A nanobody against a DSBA-like thioredoxin domain protein

The target was a DSBA-like thioredoxin domain-containing protein from Chloroflexota, possibly represented here by just one domain. Its site was largely helical, combining nonpolar side chains with charged residues and neighboring loops.

Target sequence: MGTQNMKQVKIDIFADYACPFVFNAYMWLSKIKNHYGDNLNIKWKSFLLDTKDVNFDWKNPETLSSNRSLMSLIAAKAAKRQGEDLFQRYHDKLLISRNSQIKRIRLNDKPTLIRLANECDLDLNQFEVDLNSEQIIDEVSSDHNEAVNKFGIFGTPTFVFENGNSIYLKTFIPTEQNATKSFEHFLSISKDCSFIGEMKRPQPPWPSGYDV

The binder was a 125-residue nanobody (VHH).

Starting sequence: QVQLVESGGGLVQAGGSLRLSCAASGRTSSIIIMGWFRQAPGKEREFVAAILLEVGITYYADSVKGRFTISRDNAKNTVYLQMNSLKPEDTAVYYCAASPSLGPTKRKPENYDYWGQGTQVTVSS

Predicted complex (target, then binder):
Amino acid sequence: MGTQNMKQVKIDIFADYACPFVFNAYMWLSKIKNHYGDNLNIKWKSFLLDTKDVNFDWKNPETLSSNRSLMSLIAAKAAKRQGEDLFQRYHDKLLISRNSQIKRIRLNDKPTLIRLANECDLDLNQFEVDLNSEQIIDEVSSDHNEAVNKFGIFGTPTFVFENGNSIYLKTFIPTEQNATKSFEHFLSISKDCSFIGEMKRPQPPWPSGYDV
Amino acid sequence: QVQLVESGGGLVQAGGSLRLSCAASGRTSSIIIMGWFRQAPGKEREFVAAILLEVGITYYADSVKGRFTISRDNAKNTVYLQMNSLKPEDTAVYYCAASPSLGPTKRKPENYDYWGQGTQVTVSS
């Protein structure tokens, strides 16, 4: 019986909270955290699915109020200003609340985003200040522009590995028993097999979303 | 902030069934996960099962998989643990736990913020 050296796994994930496949990837990762412990390092980066043109105006007040998910990306960056632990709480809360089987939240509803911050014990005064910060908007647009200009990213979730390779992934949530082994296969193929440009399961039938 | 009250424990013969309940009150909107742990005399508290309340995703310890089922009734802020095919090895105090975050692992007691007082389950041979 051989043993493998456990190495650090560093991944940047470009994500939009509007994307159900971002939630599915988040749930896959949550099922493998126990196996990897501190050896799995995920950096969540912003990518806005609903951009209309090359000269998208990130700071236009009409854009901020009407875009389906931009305010939620800003809210996540605002939470990150209060530390990684509070960011992770807020990130979890956003994804879970957006994908609720009871009542899904709207990602552009500022009162809802503030309520979630309260439920995560964020400093609400600072959070509201940061929600209106042009510097925070710049952080969101910087992530998005990196995704597009450096990696050619067109959708979410997209995984970027430390060797610079990237893969756009549409998946459903594996069972806990399958989660770790399938993730290791995903890493081996997606990180190291750059000759594979695209794989797609033909439509339909598609498996259902949870625990398939 | 959040209070958890377990019920449903008792004495049962091997092969029997019990259903545990955990009712949450207080600041329940902050909770995203609830679960069950158990502690036999002289042993450490061990993970049994957990459920993500809003999305219904469940987790089980290998020792109970296929025999125990965790479920929730969000209208009552209550989770249940249906325990079937009980064995003497299942004898323990069962504790309800809850957390506002998913944490690095749902299987460790230190990742849960709130705890009930426990309910005794005794399985006679």

Residues are numbered sequentially along each chain, not by an antibody scheme. At the start, the binder's CDR1 lay by target Lys93, Glu119 and Asp121, its CDR2 by Phe23, Met27 and the Ser100–Gln101 loop, and its CDR3 by Asn34, Arg89 and Asp92. Each round mutated the template, meaning the best design so far. Effects were inferred by comparing modelled complexes, so structures and outcomes alike were computed, not measured.

Round 1. The G56S variant was predicted to perform on par with the template. In CDR2, Gly56 had only grazed target Gln101, whereas serine formed a hydrogen bond with it. Binder Arg72 meanwhile gave up its own bond to Gln101 and settled against target Ile102, so one bond may simply have replaced another. The template was unchanged.

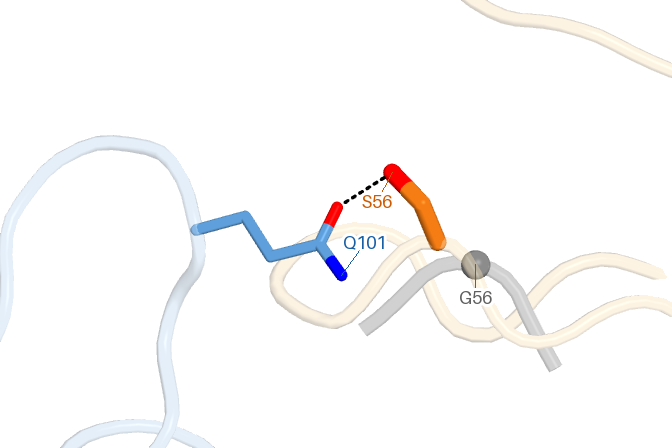
G56S beside target Gln101, with the old side chain in gray, the new one in orange and target residues in blue. Dashes in these pictures mark polar contacts in a single prediction; the text goes by what most predictions agree on, which may be fewer bonds.

Round 2. P100N/S101A was expected to bind about as well as the template. In CDR3, Pro100 had brushed target Arg89, and Ser101 had brushed Arg89 and Asp92. Neither replacement made a lasting contact, which suggested that little had been lost and nothing gained. The pair was not kept.

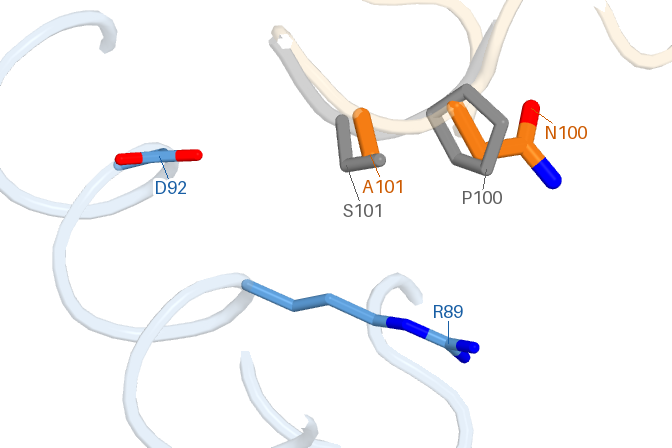
P100N/S101A with target Arg89 and Asp92.

Round 3. By the model's reckoning, Y59D/G103E was as good a binder as the template. In CDR3, Glu103 packed against target Lys33 and Gln88 and formed a salt bridge with Lys33, where glycine had hardly reached the surface. In CDR2, however, Asp59 replaced a tyrosine resting on target Lys31 with a negative charge near target Glu176. Binder Lys106 also lost its hydrogen bond to the backbone of target Ser30. Gains and losses may have cancelled, and the template stood.

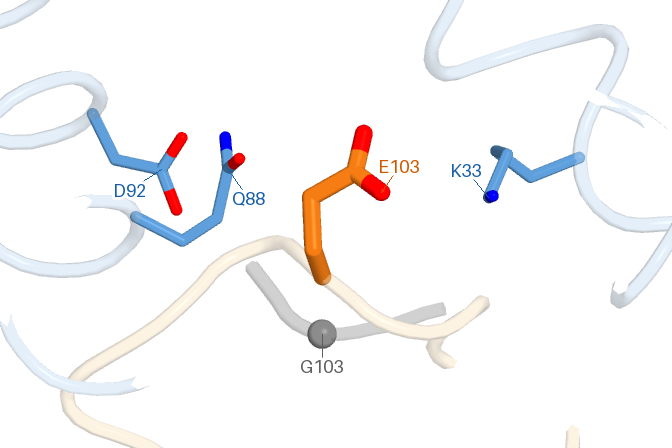
G103E with target Lys33, Gln88 and Asp92.

Round 4. R27K/S101L was forecast to show weaker binding than the template. In CDR1, lysine preserved both of Arg27's contacts, a hydrogen bond to the backbone of target Asn118 and a salt bridge with Asp121. In CDR3, Leu101 leaned on target Arg89, which serine had only skimmed. These contacts did not explain the decline, and neither mutation could be blamed alone. Both were dropped.

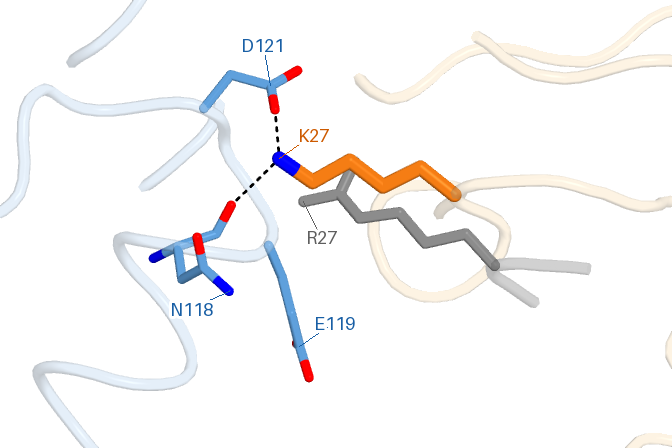
R27K with target Asn118, Glu119 and Asp121.

Round 5. Computed against the template, K106V came out positive for binding. Lys106 in CDR3 had donated a hydrogen bond to the backbone of target Ser30, while valine held no persistent contact, so the contacts did not account for the gain. Possibly it helped to remove a flexible positive side chain from the vicinity of target Lys31. The variant became the template.

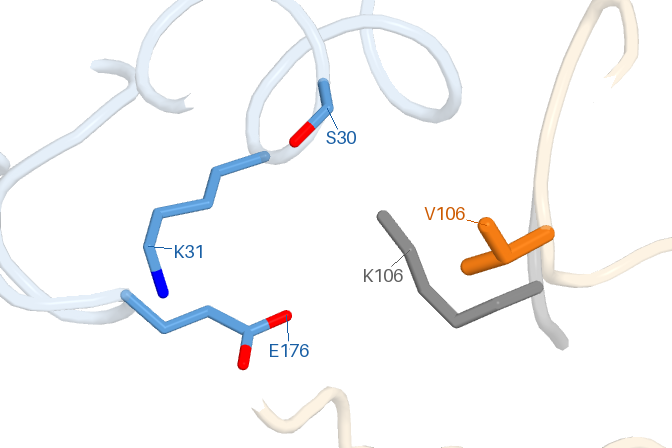
K106V with target Ser30, Lys31 and Glu176.

Round 6. Judged against the template, V55G sharply diminished predicted binding. Val55 in CDR2 had nestled against target Phe23, Ile96 and Asn99, with its backbone bonded to Gln101. With glycine, the nanobody could not be placed with confidence. Removing the side chain probably left a nonpolar patch uncovered and loosened the loop. Valine was retained.

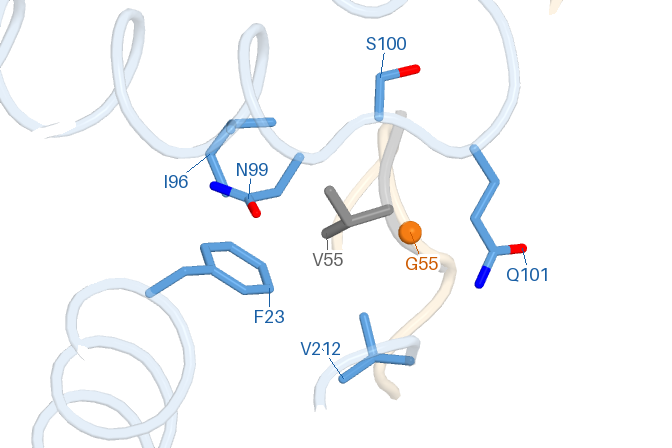
V55G with target Phe23, Ile96, Asn99 and Gln101.

Round 7. The S29R/P100R variant was predicted to outperform the template. In CDR1, Arg29 kept serine's backbone bond to target Lys93 and added packing and a salt bridge with Glu119. In CDR3, Arg100 lay against target Arg89 as proline had, and also paired with Asp121. The backbone of binder Tyr60 gained a bond to target Glu176. Although the new arginines sat near target Arg115 and Arg89, respectively, their salt bridges apparently outweighed the repulsion. Their separate contributions were unknown, and both entered the template.

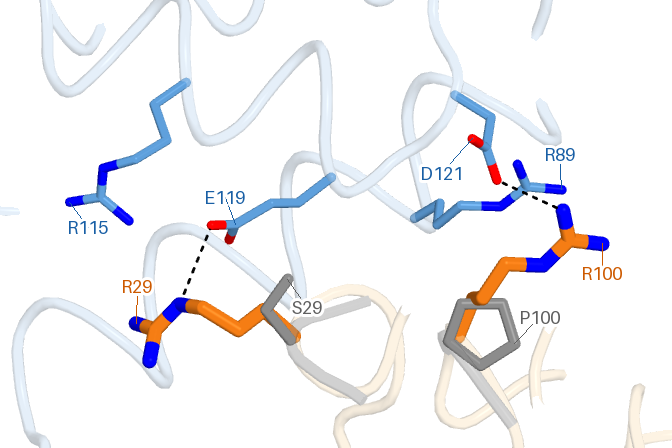
S29R/P100R with target Arg89, Arg115, Glu119 and Asp121.

Round 8. I32F was expected to bind much less tightly than the template. Phenylalanine at this CDR1 position touched target Asp92 and Ile96, just as isoleucine had. The losses appeared in CDR3, where Ser101 left target Arg89 and Leu102 lost both its packing and its backbone bond with Asp92. The larger ring may have pushed that loop aside, and isoleucine stayed.

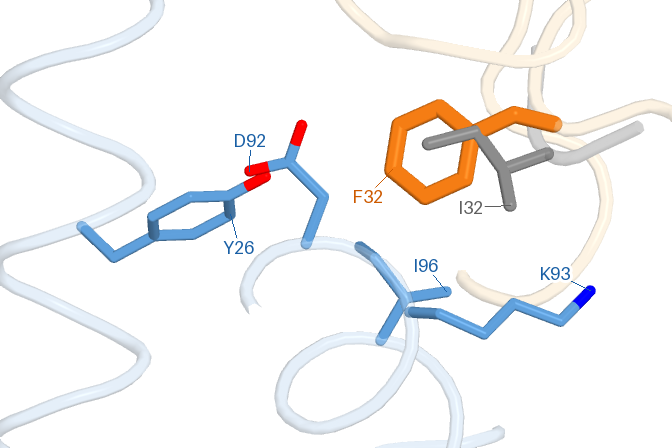
I32F with target Tyr26, Asp92, Lys93 and Ile96.

Round 9. The model rated E54R/Y59R a far weaker binder than the template. In CDR2, Glu54 had packed against target Ile96 and Ser100, hydrogen-bonded to Ser100 and paired backbones with Gln101. Tyr59 had bonded to target Ser30 and covered Ser30 and Lys31. The variant had no reliable binding pose. Arginine may have been too long at 54 or repelled by Lys31 at 59, but the effects were not separated. Neither was kept.

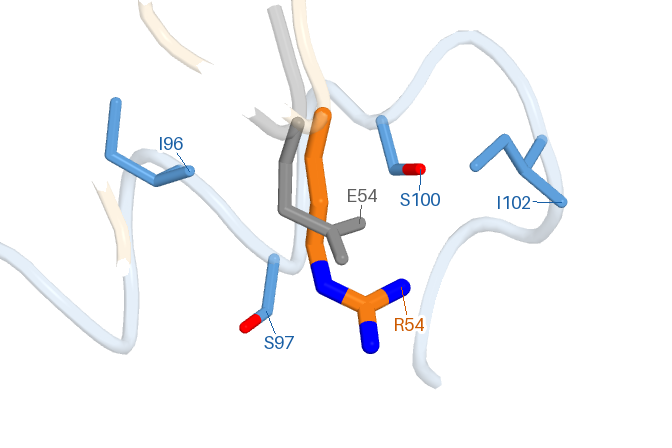
E54R with target Ile96, Ser97, Ser100 and Ile102.

Round 10. S101T was forecast to show weaker binding than the template. Threonine in CDR3 rested on target Arg89, as serine had. Elsewhere, binder Leu102 lost its packing with target Asp92, Tyr59 its packing with target Lys31, and Tyr60 its bond to target Glu176. The extra methyl group perhaps shifted the loop, and the nanobody with it. Serine remained.

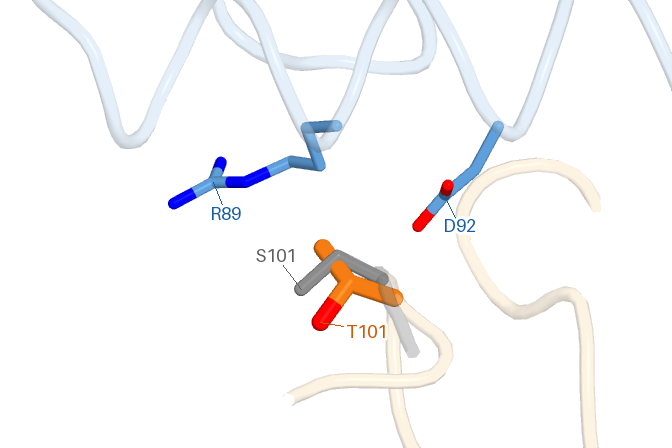
S101T with target Arg89 and Asp92.

Round 11. Computed against the template, V55F/I57R was strongly negative for binding. In CDR2, Val55 had contacted target Phe23, Asn99 and Gln101, and Ile57 had covered Phe23 and Met27. The model found no convincing placement for the variant. A bulky ring or a charge could each have disrupted this largely nonpolar fit, and the pair was discarded.

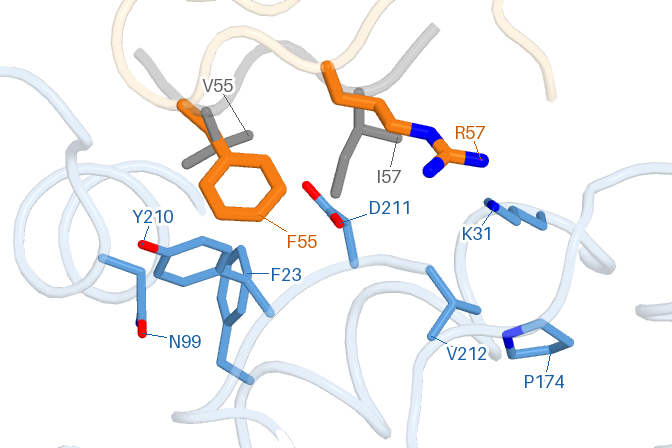
V55F/I57R with target Phe23, Lys31, Asn99 and Tyr210.

Round 12. Relative to the template, E54Q/G56P conferred improved predicted binding. In CDR2, Gln54 reproduced glutamate's contacts with target Ile96, Ser100 and Gln101, so those contacts needed no charge. Pro56 packed against target Gln101 and Tyr210, where glycine had offered almost nothing, although binder Val55 lost its backbone bond to Gln101. Added packing, a stiffer loop or an amide that was easier to bury could each have contributed. The pair joined the template.

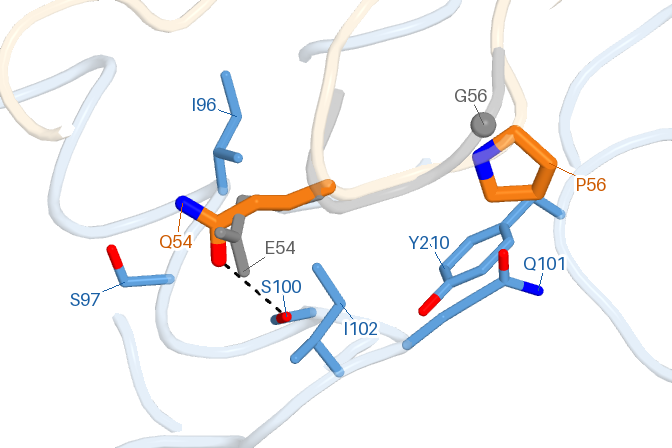
E54Q/G56P with target Ile96, Ser100, Gln101 and Tyr210.

Round 13. The S101Y/T105H variant was predicted to perform far worse than the template. In CDR3, Tyr101 went beyond serine's packing on target Arg89, bonding to Arg89 and Asp121 and touching Cys120. His105 lost threonine's contact with target Asn34 and merely grazed Gly37. In CDR1, Arg27 lost its links to target Asn118 and Asp121, and Arg29 its bond to Lys93. The new contacts seemed to come at the expense of established ones, and neither mutation was kept.

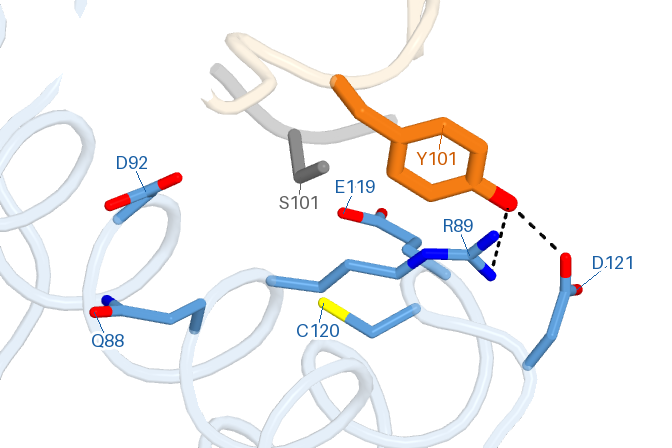
S101Y with target Arg89, Cys120 and Asp121.

Round 14. I57L/R100V was expected to bind far less tightly than the template. Ile57 in CDR2 had reached target Met27, Ile173 and Tyr210, but leucine reached only Met27. Val100 in CDR3 stayed against target Arg89 but forfeited the salt bridge with Asp121. Binder Ser30 gained packing on target Glu119 as Arg29 lost it, and binder Tyr60 lost its bond to target Glu176. Either mutation could have caused the drop, and the template held.

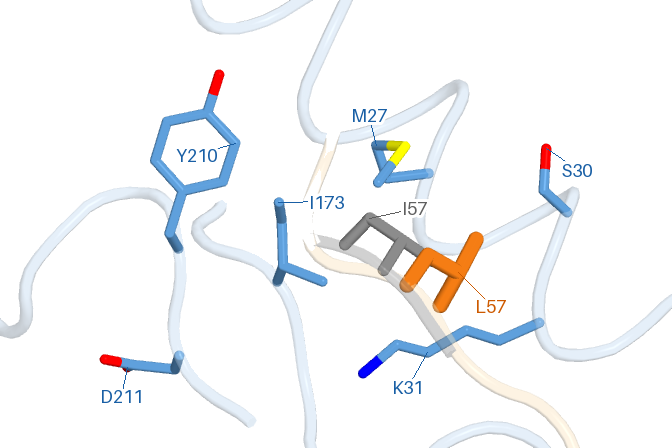
I57L with target Met27, Ile173 and Tyr210.

Round 15. In the model's estimate, Q54L/L102Y was a much weaker binder than the template. Leu54 in CDR2 kept glutamine's packing and backbone pairing, but its side chain could not hydrogen-bond to target Ser100. In CDR3, Leu102 had held target Tyr26 and Asp92, whereas tyrosine lay on Tyr26, Met27 and Ser30 and abandoned Asp92. Binder Ile32 also left Asp92, and binder Tyr59 left target Ser30. Both mutations removed a hydrogen bond, so both were plausible causes, and neither was adopted.

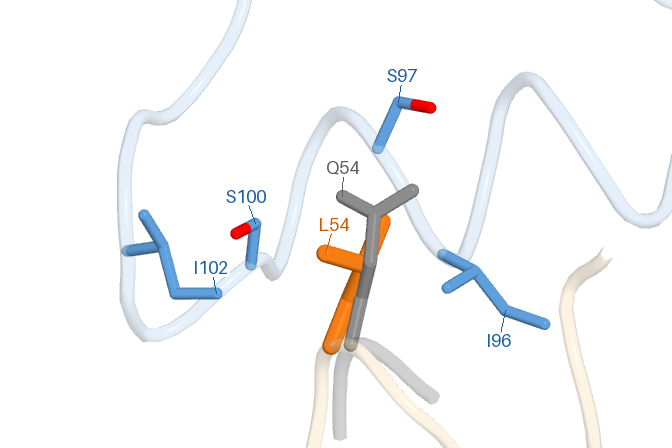
Q54L with target Ile96, Ser97, Ser100 and Ile102.

The best design was the round 12 template, carrying S29R/E54Q/G56P/P100R/K106V. It had a confidently modelled interface and was predicted to bind far better than the start.

Final sequence: QVQLVESGGGLVQAGGSLRLSCAASGRTRSIIIMGWFRQAPGKEREFVAAILLQVPITYYADSVKGRFTISRDNAKNTVYLQMNSLKPEDTAVYYCAASRSLGPTVRKPENYDYWGQGTQVTVSS

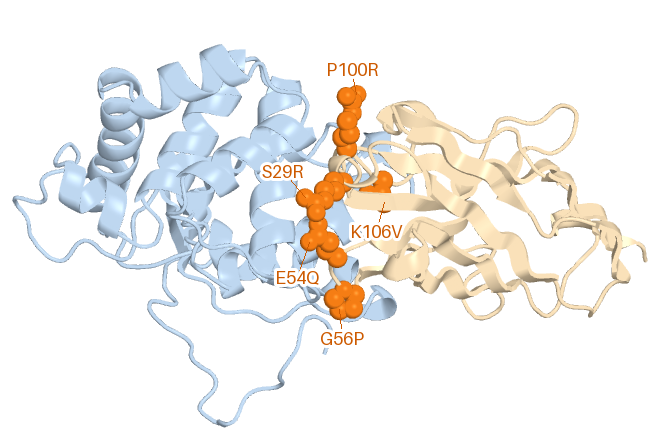
The final complex, with the target in pale blue, the binder in pale orange and side chains that differ from the start as orange spheres.

The predictions favored a closely fitted CDR2, with Val55 on target Phe23, Ile57 across Met27, Ile173 and Tyr210, and Pro56 against Gln101 and Tyr210. Beside these, they favored binder Gln54 bonding to target Ser100, and binder Tyr59 over target Ser30 and Lys31. Arginines at binder positions 27, 29 and 100 suited the target's acidic Glu119 and Asp121. Binder Ile32 and Leu102 fitted around target Asp92, with a small residue preferred at binder position 101 and valine preferred to lysine at 106.

The clearest things to avoid were glycine at binder position 55, an aromatic ring at 32, and even the modest enlargement of Ser101 to threonine. Bulky or positive replacements in CDR2 also fared badly, though only as part of paired mutations. Overall, the predictions favored additions that left the main contacts of all three loops in place.